Designing a minibinder against a Gordonibacter ArsR/SmtB family transcription factor

A surface that mixes basic, acidic and nonpolar side chains is difficult to bind, because covering its hydrocarbon also takes water away from the charges nearby. The largely helical site on this target, a metalloregulator ArsR/SmtB family transcription factor from Gordonibacter sp., poses that problem for a 64-residue minibinder. All structures and binding effects described here are computed, and none comes from an experiment.

Target sequence: MTRLRNEGMIFRASVMQKALGEPQRMRIMKILGSSGKHTHNVSDIAKLLDISQAATTKHLRILHDAGFVTRERVDSNIFYSVDQAGLREYRQVLDCGFKAQTTPCANHYHCETCPQNSTCNTNFQWDY

Starting binder sequence: RTPLERDREMAENYREILQQGDASPARRAFIRFYSTNVLAELRAKGIDPALQRLLEEIIAMLDA

This is the structural model for those sequences.
């Protein structure tokens, strides 16, 4: 099991959760989740949120970079939609990150000195 | 769901994300990191040649 991959998954989860950790971005996700494809451009979303287009563009860039929204150009317009593959990734990342633990850590996560290291359930691990 | 089934589902989903053509540089970098690490693990254990080929396809898409 690679420690490097486990740390990468923690990092990915943090990035995705930070992108949703702002109320206006959650409102954007609600708007887009209730809408069809090619329904909302930046101007539409800005009006619905009652904020500037500049602020809306910044929110959408954050959501897009994290993988929660898609952009599609149709003629002279750019439309935003929920990234369904991104939502699947988010659920998968959460499922990996929030597995139930059967025993609380007794060594304050100092794994290098832990007598139970080889049998520990607290570490997130991948094993085939 | 087994760890191998989980990795297969994630890899198929990442291929779909790359096929959309809109992934950010940061998202592409993570997909490469993920795919490279899983491929190395599968190769080291000599298992699941179909998943190995899918991960190779994903890495090739990132290189294109």
């Amino acid at each position: 099991m690679t420690r490097l991959r486990n740390e990468g998954m923690i990092f990915r989860a943090s990035v995705m959760q930070k992108a949703l950790g702002e109320p206006q971005r959650m409102r954007i996700m609600k708007i887009l989740g209730s809408s069809g494809k090619h329904t909302h451009n930046v101007s539409d979303i800005a009006k619905l949120l009652d904020i500037s287009q500049a602020a809306t563009t910044k929110h959408l860039r954050i959501l897009h970079d994290a993988g929660f929204v898609t952009r599609e150009r149709v003629d002279s317009n750019i439309f935003y939609s929920v990234d369904q593959a991104g939502l699947r990734e988010y659920r998968q990342v959460l499922d990996c990150g929030f597995k139930a633990q059967t025993t609380p850590c007794a060594n304050h996560y100092h794994c290098e000195t832990c007598p139970q290291n080889s049998t520990c359930n607290t570490n997130f691990q991948w094993d085939y | 769901r087994t760890p191998l089934e989980r990795d297969r589902e994630m890899a198929e989903n990442y291929r779909e994300i790359l096929q959309q053509g809109d992934a950010s540089p940061a998202r592409r970098a993570f997909i490469r990191f993920y795919s490279t690490n899983v491929l190395a693990e599968l190769r080291a254990k000599g298992i699941d040649p179909a998943l190995q080929r899918l991960l190779e396809e994903i890495i090739a898409m990132l290189d294109a």

The first design combines R to E at position 6 with V to I at position 38, and predicted affinity is essentially unchanged. In the binder's first helix, R6 lies against target C96 and near the like charge of K99, whereas E6 forms a salt bridge with that lysine. In the second helix, I38 rests on target R5 as valine does, but binder E41 loses its salt bridge to that arginine. The effects may cancel, and the starting design is retained.

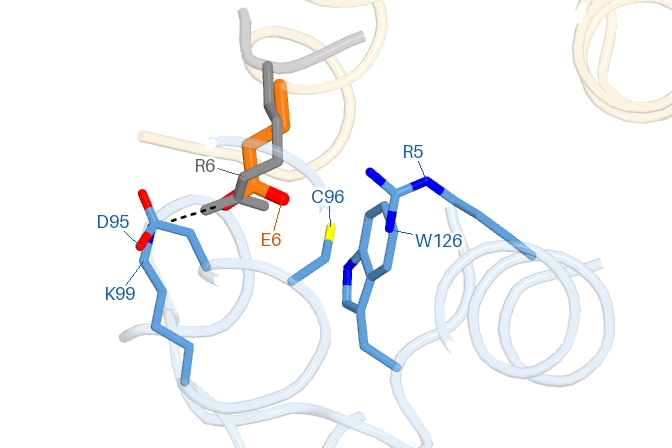
R to E at binder position 6, with the old side chain in gray, the new one in orange and target residues, including C96 and K99, in blue. In every panel, a dashed line is a polar contact in that particular model; some don't hold up in repeat predictions, and the text doesn't count them.

With E to Q at position 16 alone, the binder is predicted to bind worse. Binder E16 forms a salt bridge with target R88, and the neutral amide removes that charge pairing. This is a plausible cause, although the variant cannot be placed reliably on the target. The mutation is dropped.

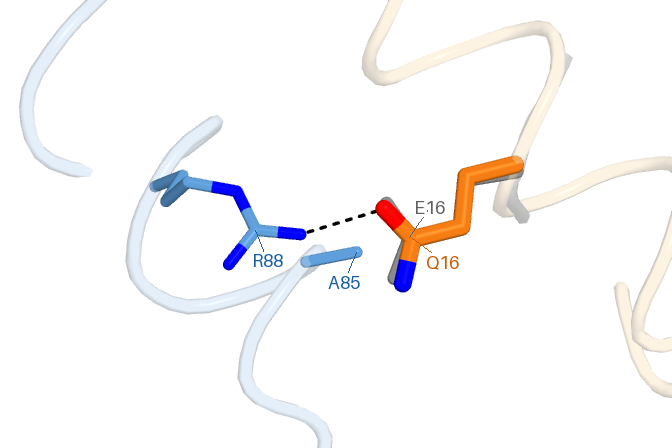
E to Q at binder position 16, beside target A85 and R88.

The next design carries M to V at position 10, E to L at position 16 and R to E at position 27, and computed binding goes down sharply. Originally, binder M10 lies against target M9 and Q92, binder E16 pairs with target R88, and binder R27 bridges to target D83 and E89. A glutamate facing those acids would probably be repelled, but no dependable structure emerges and the mutations cannot be judged separately. None is kept.

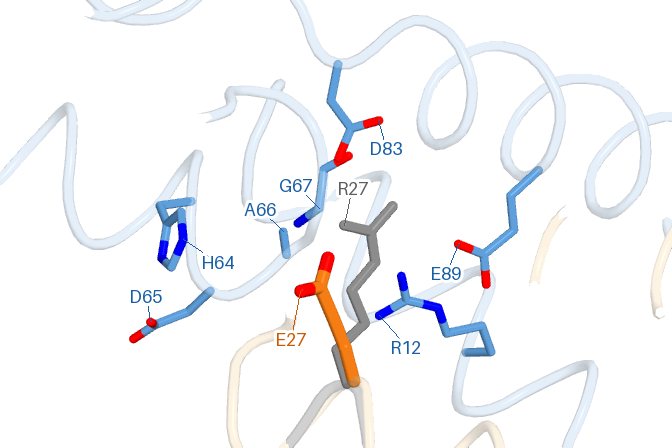
R to E at binder position 27, overlaid on the earlier pose near target R12, D83 and E89.

Mutating Y to D at position 34 increases predicted affinity. The tyrosine only grazes target R5, while the aspartate sits against it and forms a salt bridge, suggesting that this arginine is better served by a compact anion than by an aromatic ring. Elsewhere, binder F30 gains contact with target V93, and some contacts with target D127 and Y128 disappear. This becomes the best design so far.

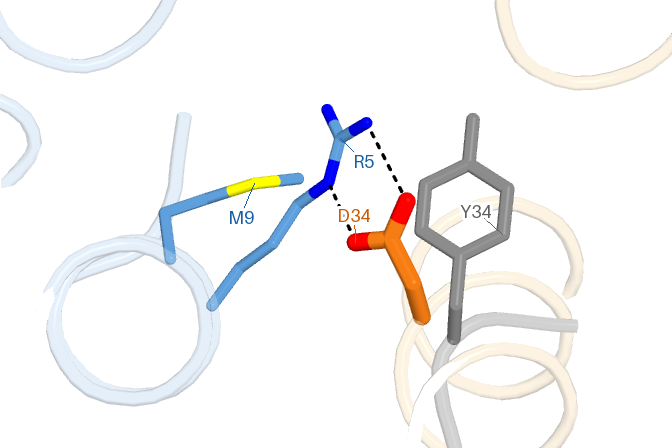
Y to D at binder position 34, with target R5 and M9.

Adding E to Q at position 9, E to L at position 16 and F to Y at position 33 is predicted to destabilize the complex greatly. Before mutation, binder E9 scarcely reaches target Q92, binder E16 pairs with target R88, and binder F33 covers target L4, R5 and G8. Losing the salt bridge or burying a hydroxyl could each be costly, but the new contacts are too uncertain to tell. The design is set aside.

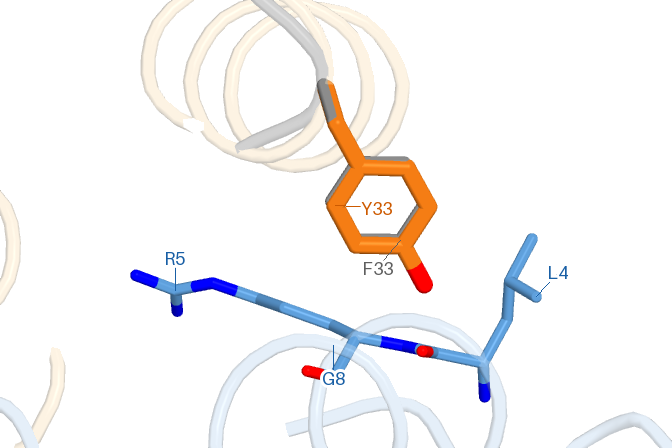
F to Y at binder position 33, superimposed on the earlier pose with target L4, R5 and G8.

Predicted affinity is much lower with R to F at position 6 and D to K at position 34. The binder shifts, with F6 settling against target M9, Q92, C96 and F124, and K34 pairing with target D127. The salt bridges from binder D34 and D7 to target R5 are both lost. The new contacts apparently fail to compensate, and neither mutation is carried forward.

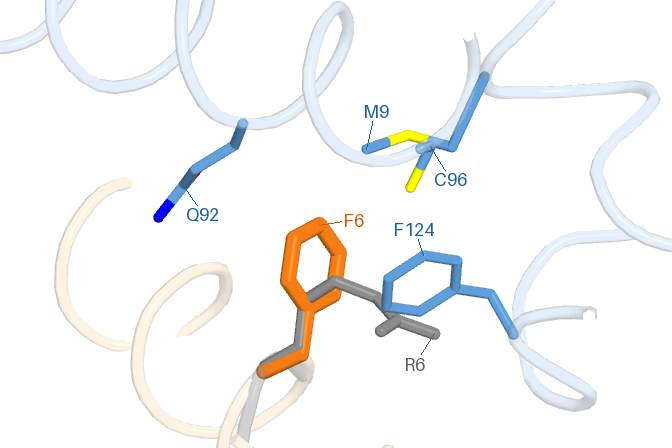
R to F at binder position 6, with the old binder overlaid on the new pose near target M9, Q92, C96 and F124.

A design with E to S at position 16 and F to L at position 30 is predicted to bind far worse and is discarded. Serine lacks the charge that pairs with target R88, and leucine offers less surface than the ring that spans target M9, R12 and V93. Both losses may matter, though the variant has no well-defined binding mode.

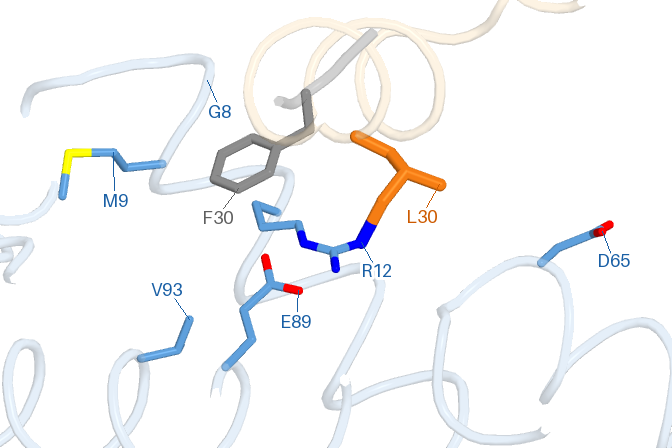
F to L at binder position 30, among target G8, M9, R12 and V93.

With F to D at position 30 as the only mutation, predicted affinity decreases steeply. Aspartate might seem a partner for target R12, but no reliable complex results. The phenylalanine probably serves to cover nonpolar surface on target M9, V93 and the stem of R12, where a short carboxylate would be costly to bury. Binder F30 stays.

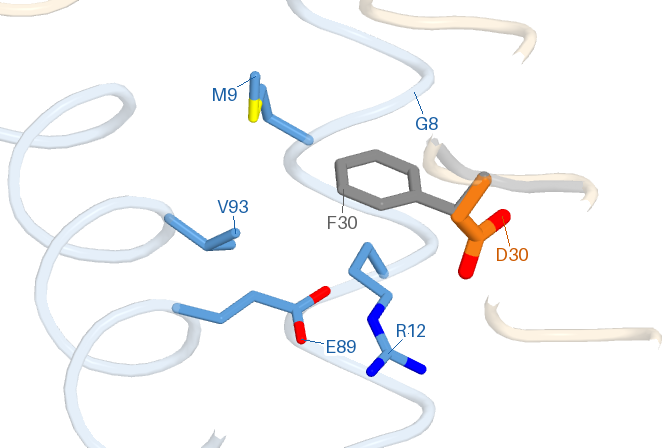
F to D at binder position 30, placed on the earlier pose beside target M9, R12 and V93.

Combining A to E at position 26 with V to L at position 38 makes computed binding go up. Neither residue at position 26 holds a consistent target contact here, and leucine rests on target R5 as valine does. Binder F30 gains contact with target G8 and binder N37 with target R5, while binder F33 and D34 lose packing against that arginine. These small rearrangements do not clearly explain the gain. Both mutations enter the best design so far.

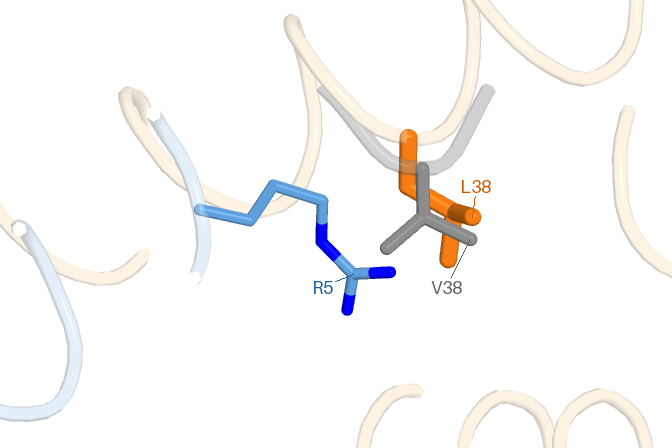
V to L at binder position 38, next to target R5.

Together, R to Y at position 6, R to Q at position 27 and F to Y at position 30 are predicted to destabilize the complex severely. Tyrosine at position 6 removes a like charge near target K99, but binder Q27 cannot form the salt bridges to target D83 and E89, and binder Y30 brings a hydroxyl to a largely nonpolar patch. Without a trustworthy structure, these explanations remain tentative. The mutations are not retained.

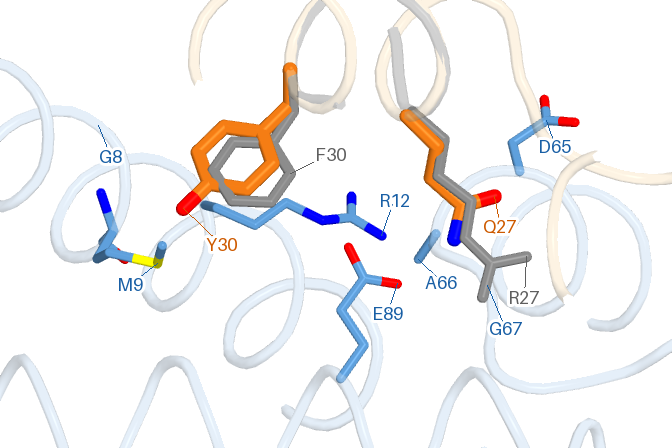
F to Y at binder position 30 and R to Q at position 27, overlaid on the earlier pose near target M9, R12, G67 and E89.

For P to I at position 3, E to D at position 16 and S to K at position 24, predicted affinity is lower. Binder I3 only brushes target N121. Binder D16 keeps the salt bridge to target R88 but loses contact with A85, and binder K24 lacks the serine's hydrogen bond to the backbone of target D65. Either loss could contribute, and the design is dropped.

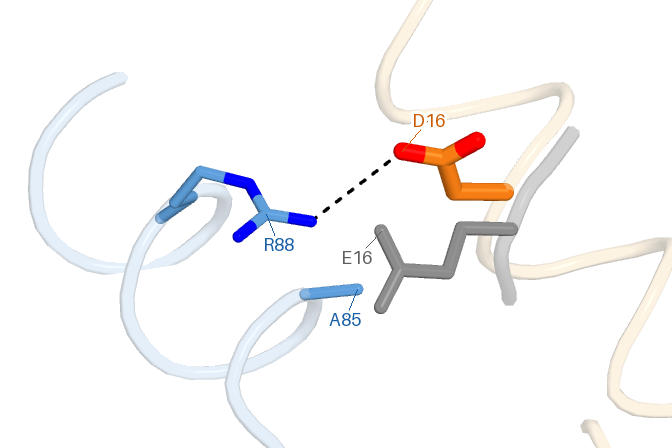
E to D at binder position 16, with target A85 and R88.

When E to Q at position 16 accompanies D to Y at position 22, computed binding goes down. Binder Q16 reduces the salt bridge with target R88 to a hydrogen bond. In the binder's loop, Y22 still touches target H64 but lacks the aspartate's hydrogen bonds to it. A new salt bridge from binder R6 to target D95 seems insufficient to offset these changes, and neither mutation is kept.

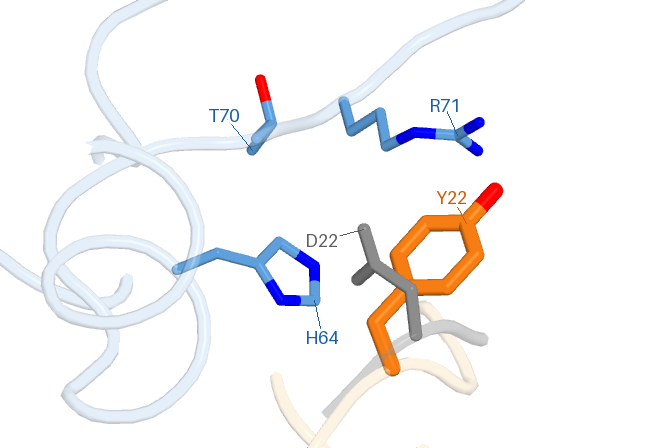
D to Y at binder position 22, near target H64, T70 and R71.

The binder with F to R at position 30 and F to Q at position 33 is predicted to bind much worse. The original rings cover target L4, G8, M9, R12 and V93. Flexible polar side chains probably suit this surface poorly, and binder R30 may also repel target R12. The variant's position on the target is unresolved, and both phenylalanines remain.

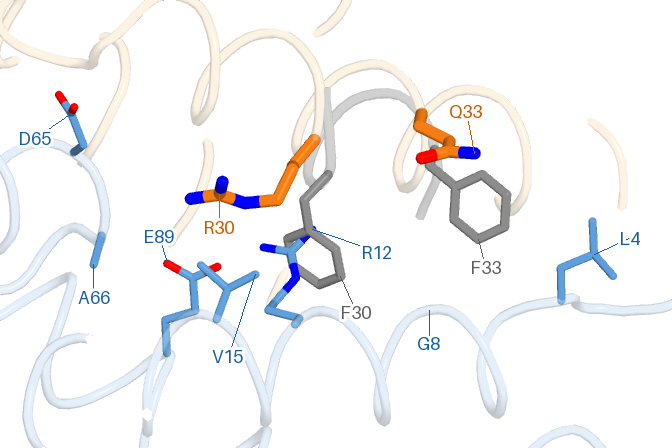
F to R at binder position 30 and F to Q at position 33, with target L4, G8, R12 and V15.

On its own, D to S at position 34 causes a large decrease in predicted affinity. The serine makes only glancing contact with target M9 and gives up the salt bridge to target R5. Binder E41 pairs with that arginine instead, so the result suggests that the placement of the acid matters as well as its charge. Binder D34 is retained.

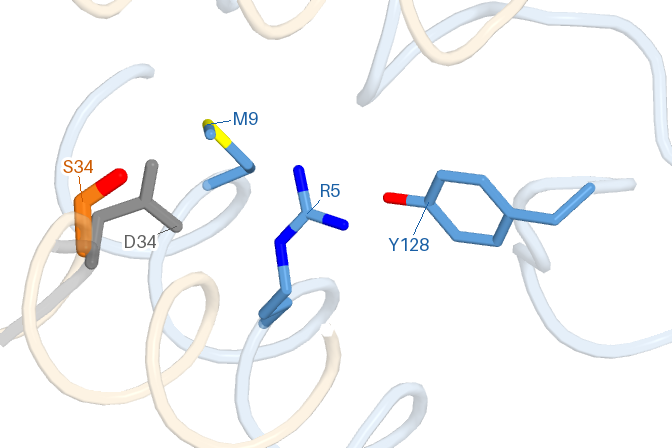
D to S at binder position 34, beside target R5, M9 and Y128.

Computed binding goes down markedly with L to Q at position 38 and E to Y at position 41. Binder Q38 hardly reaches target R5, on which the leucine rests, and position 41 exchanges faint contacts with target T2 and R5 for one with Y128. Binder F33 and N37 also lose contact with target L4 and R5, respectively, suggesting a looser fit of the second helix. The design is set aside.

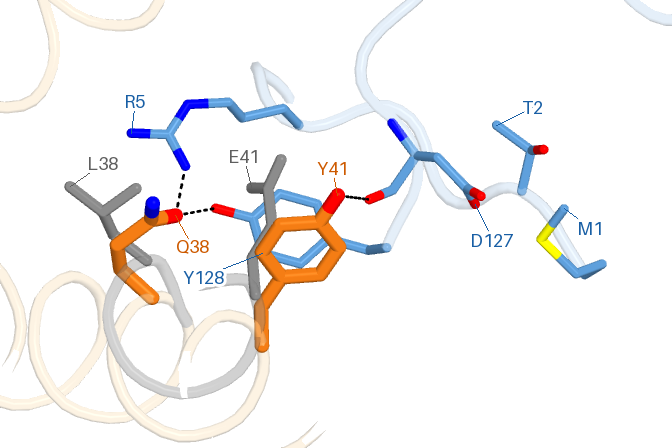
E to Y at binder position 41 and L to Q at position 38, near target T2, R5 and Y128.

A design with R to Q at position 6, D to Q at position 22 and N to H at position 37 is predicted to bind better. Binder Q6 removes the positive charge near target K99. Binder Q22 hydrogen bonds to target H64 and also reaches the backbone of target R71, while binder H37 extends the asparagine's contact with target R5 to L4. Any of these could help, and all three mutations are kept.

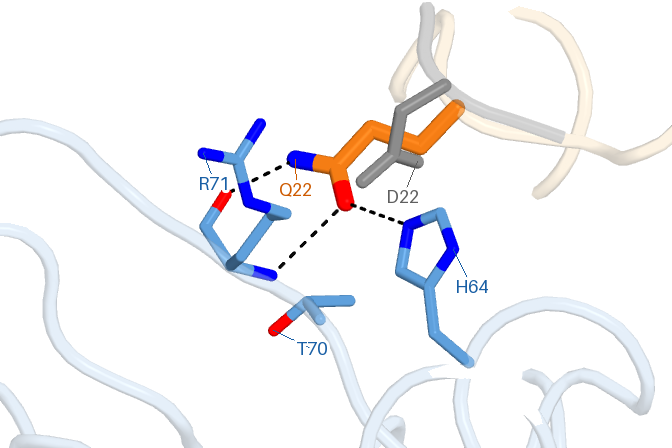
D to Q at binder position 22, with target H64, T70 and R71.

This design is the best overall, with a predicted affinity far higher than that of the starting binder. It carries R to Q at position 6, D to Q at 22, A to E at 26, Y to D at 34, N to H at 37 and V to L at 38. In its confidently modelled complex, binder E26 now forms a salt bridge with target R12 and touches V15.

Final binder sequence: RTPLEQDREMAENYREILQQGQASPERRAFIRFDSTHLLAELRAKGIDPALQRLLEEIIAMLDA

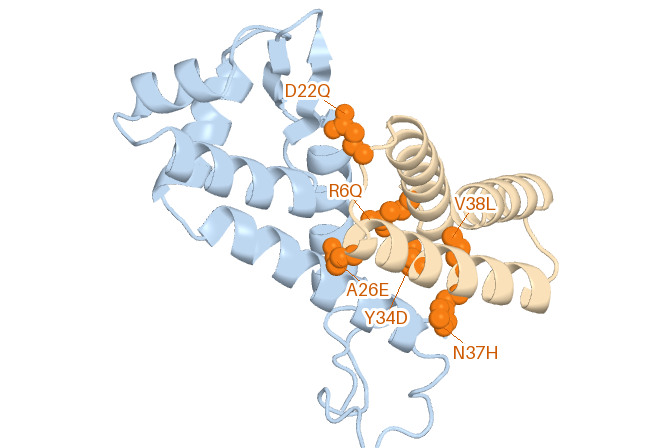
The whole final complex, with the target in pale blue, the binder in pale orange and side chains that differ from the start as orange spheres.

The predictions favor a binder that covers the target's nonpolar surface and pairs with the charges around it. Single mutations give the clearest support to binder D34 opposite target R5, binder E16 opposite target R88, and binder F30 over target G8, M9, R12 and V93. Combined mutations and modelled contacts give less direct support to nonpolar M10, F33 and L38 on the binder, a histidine at position 37, an arginine at 27 facing target D83 and E89, and hydrogen-bonding side chains at 22 and 24. The predictions argue against neutralizing the acids at binder positions 16 and 34 or putting a charge at 30 and, more tentatively, against reversing the charge at 27 or 34 or making 33 and 38 more polar.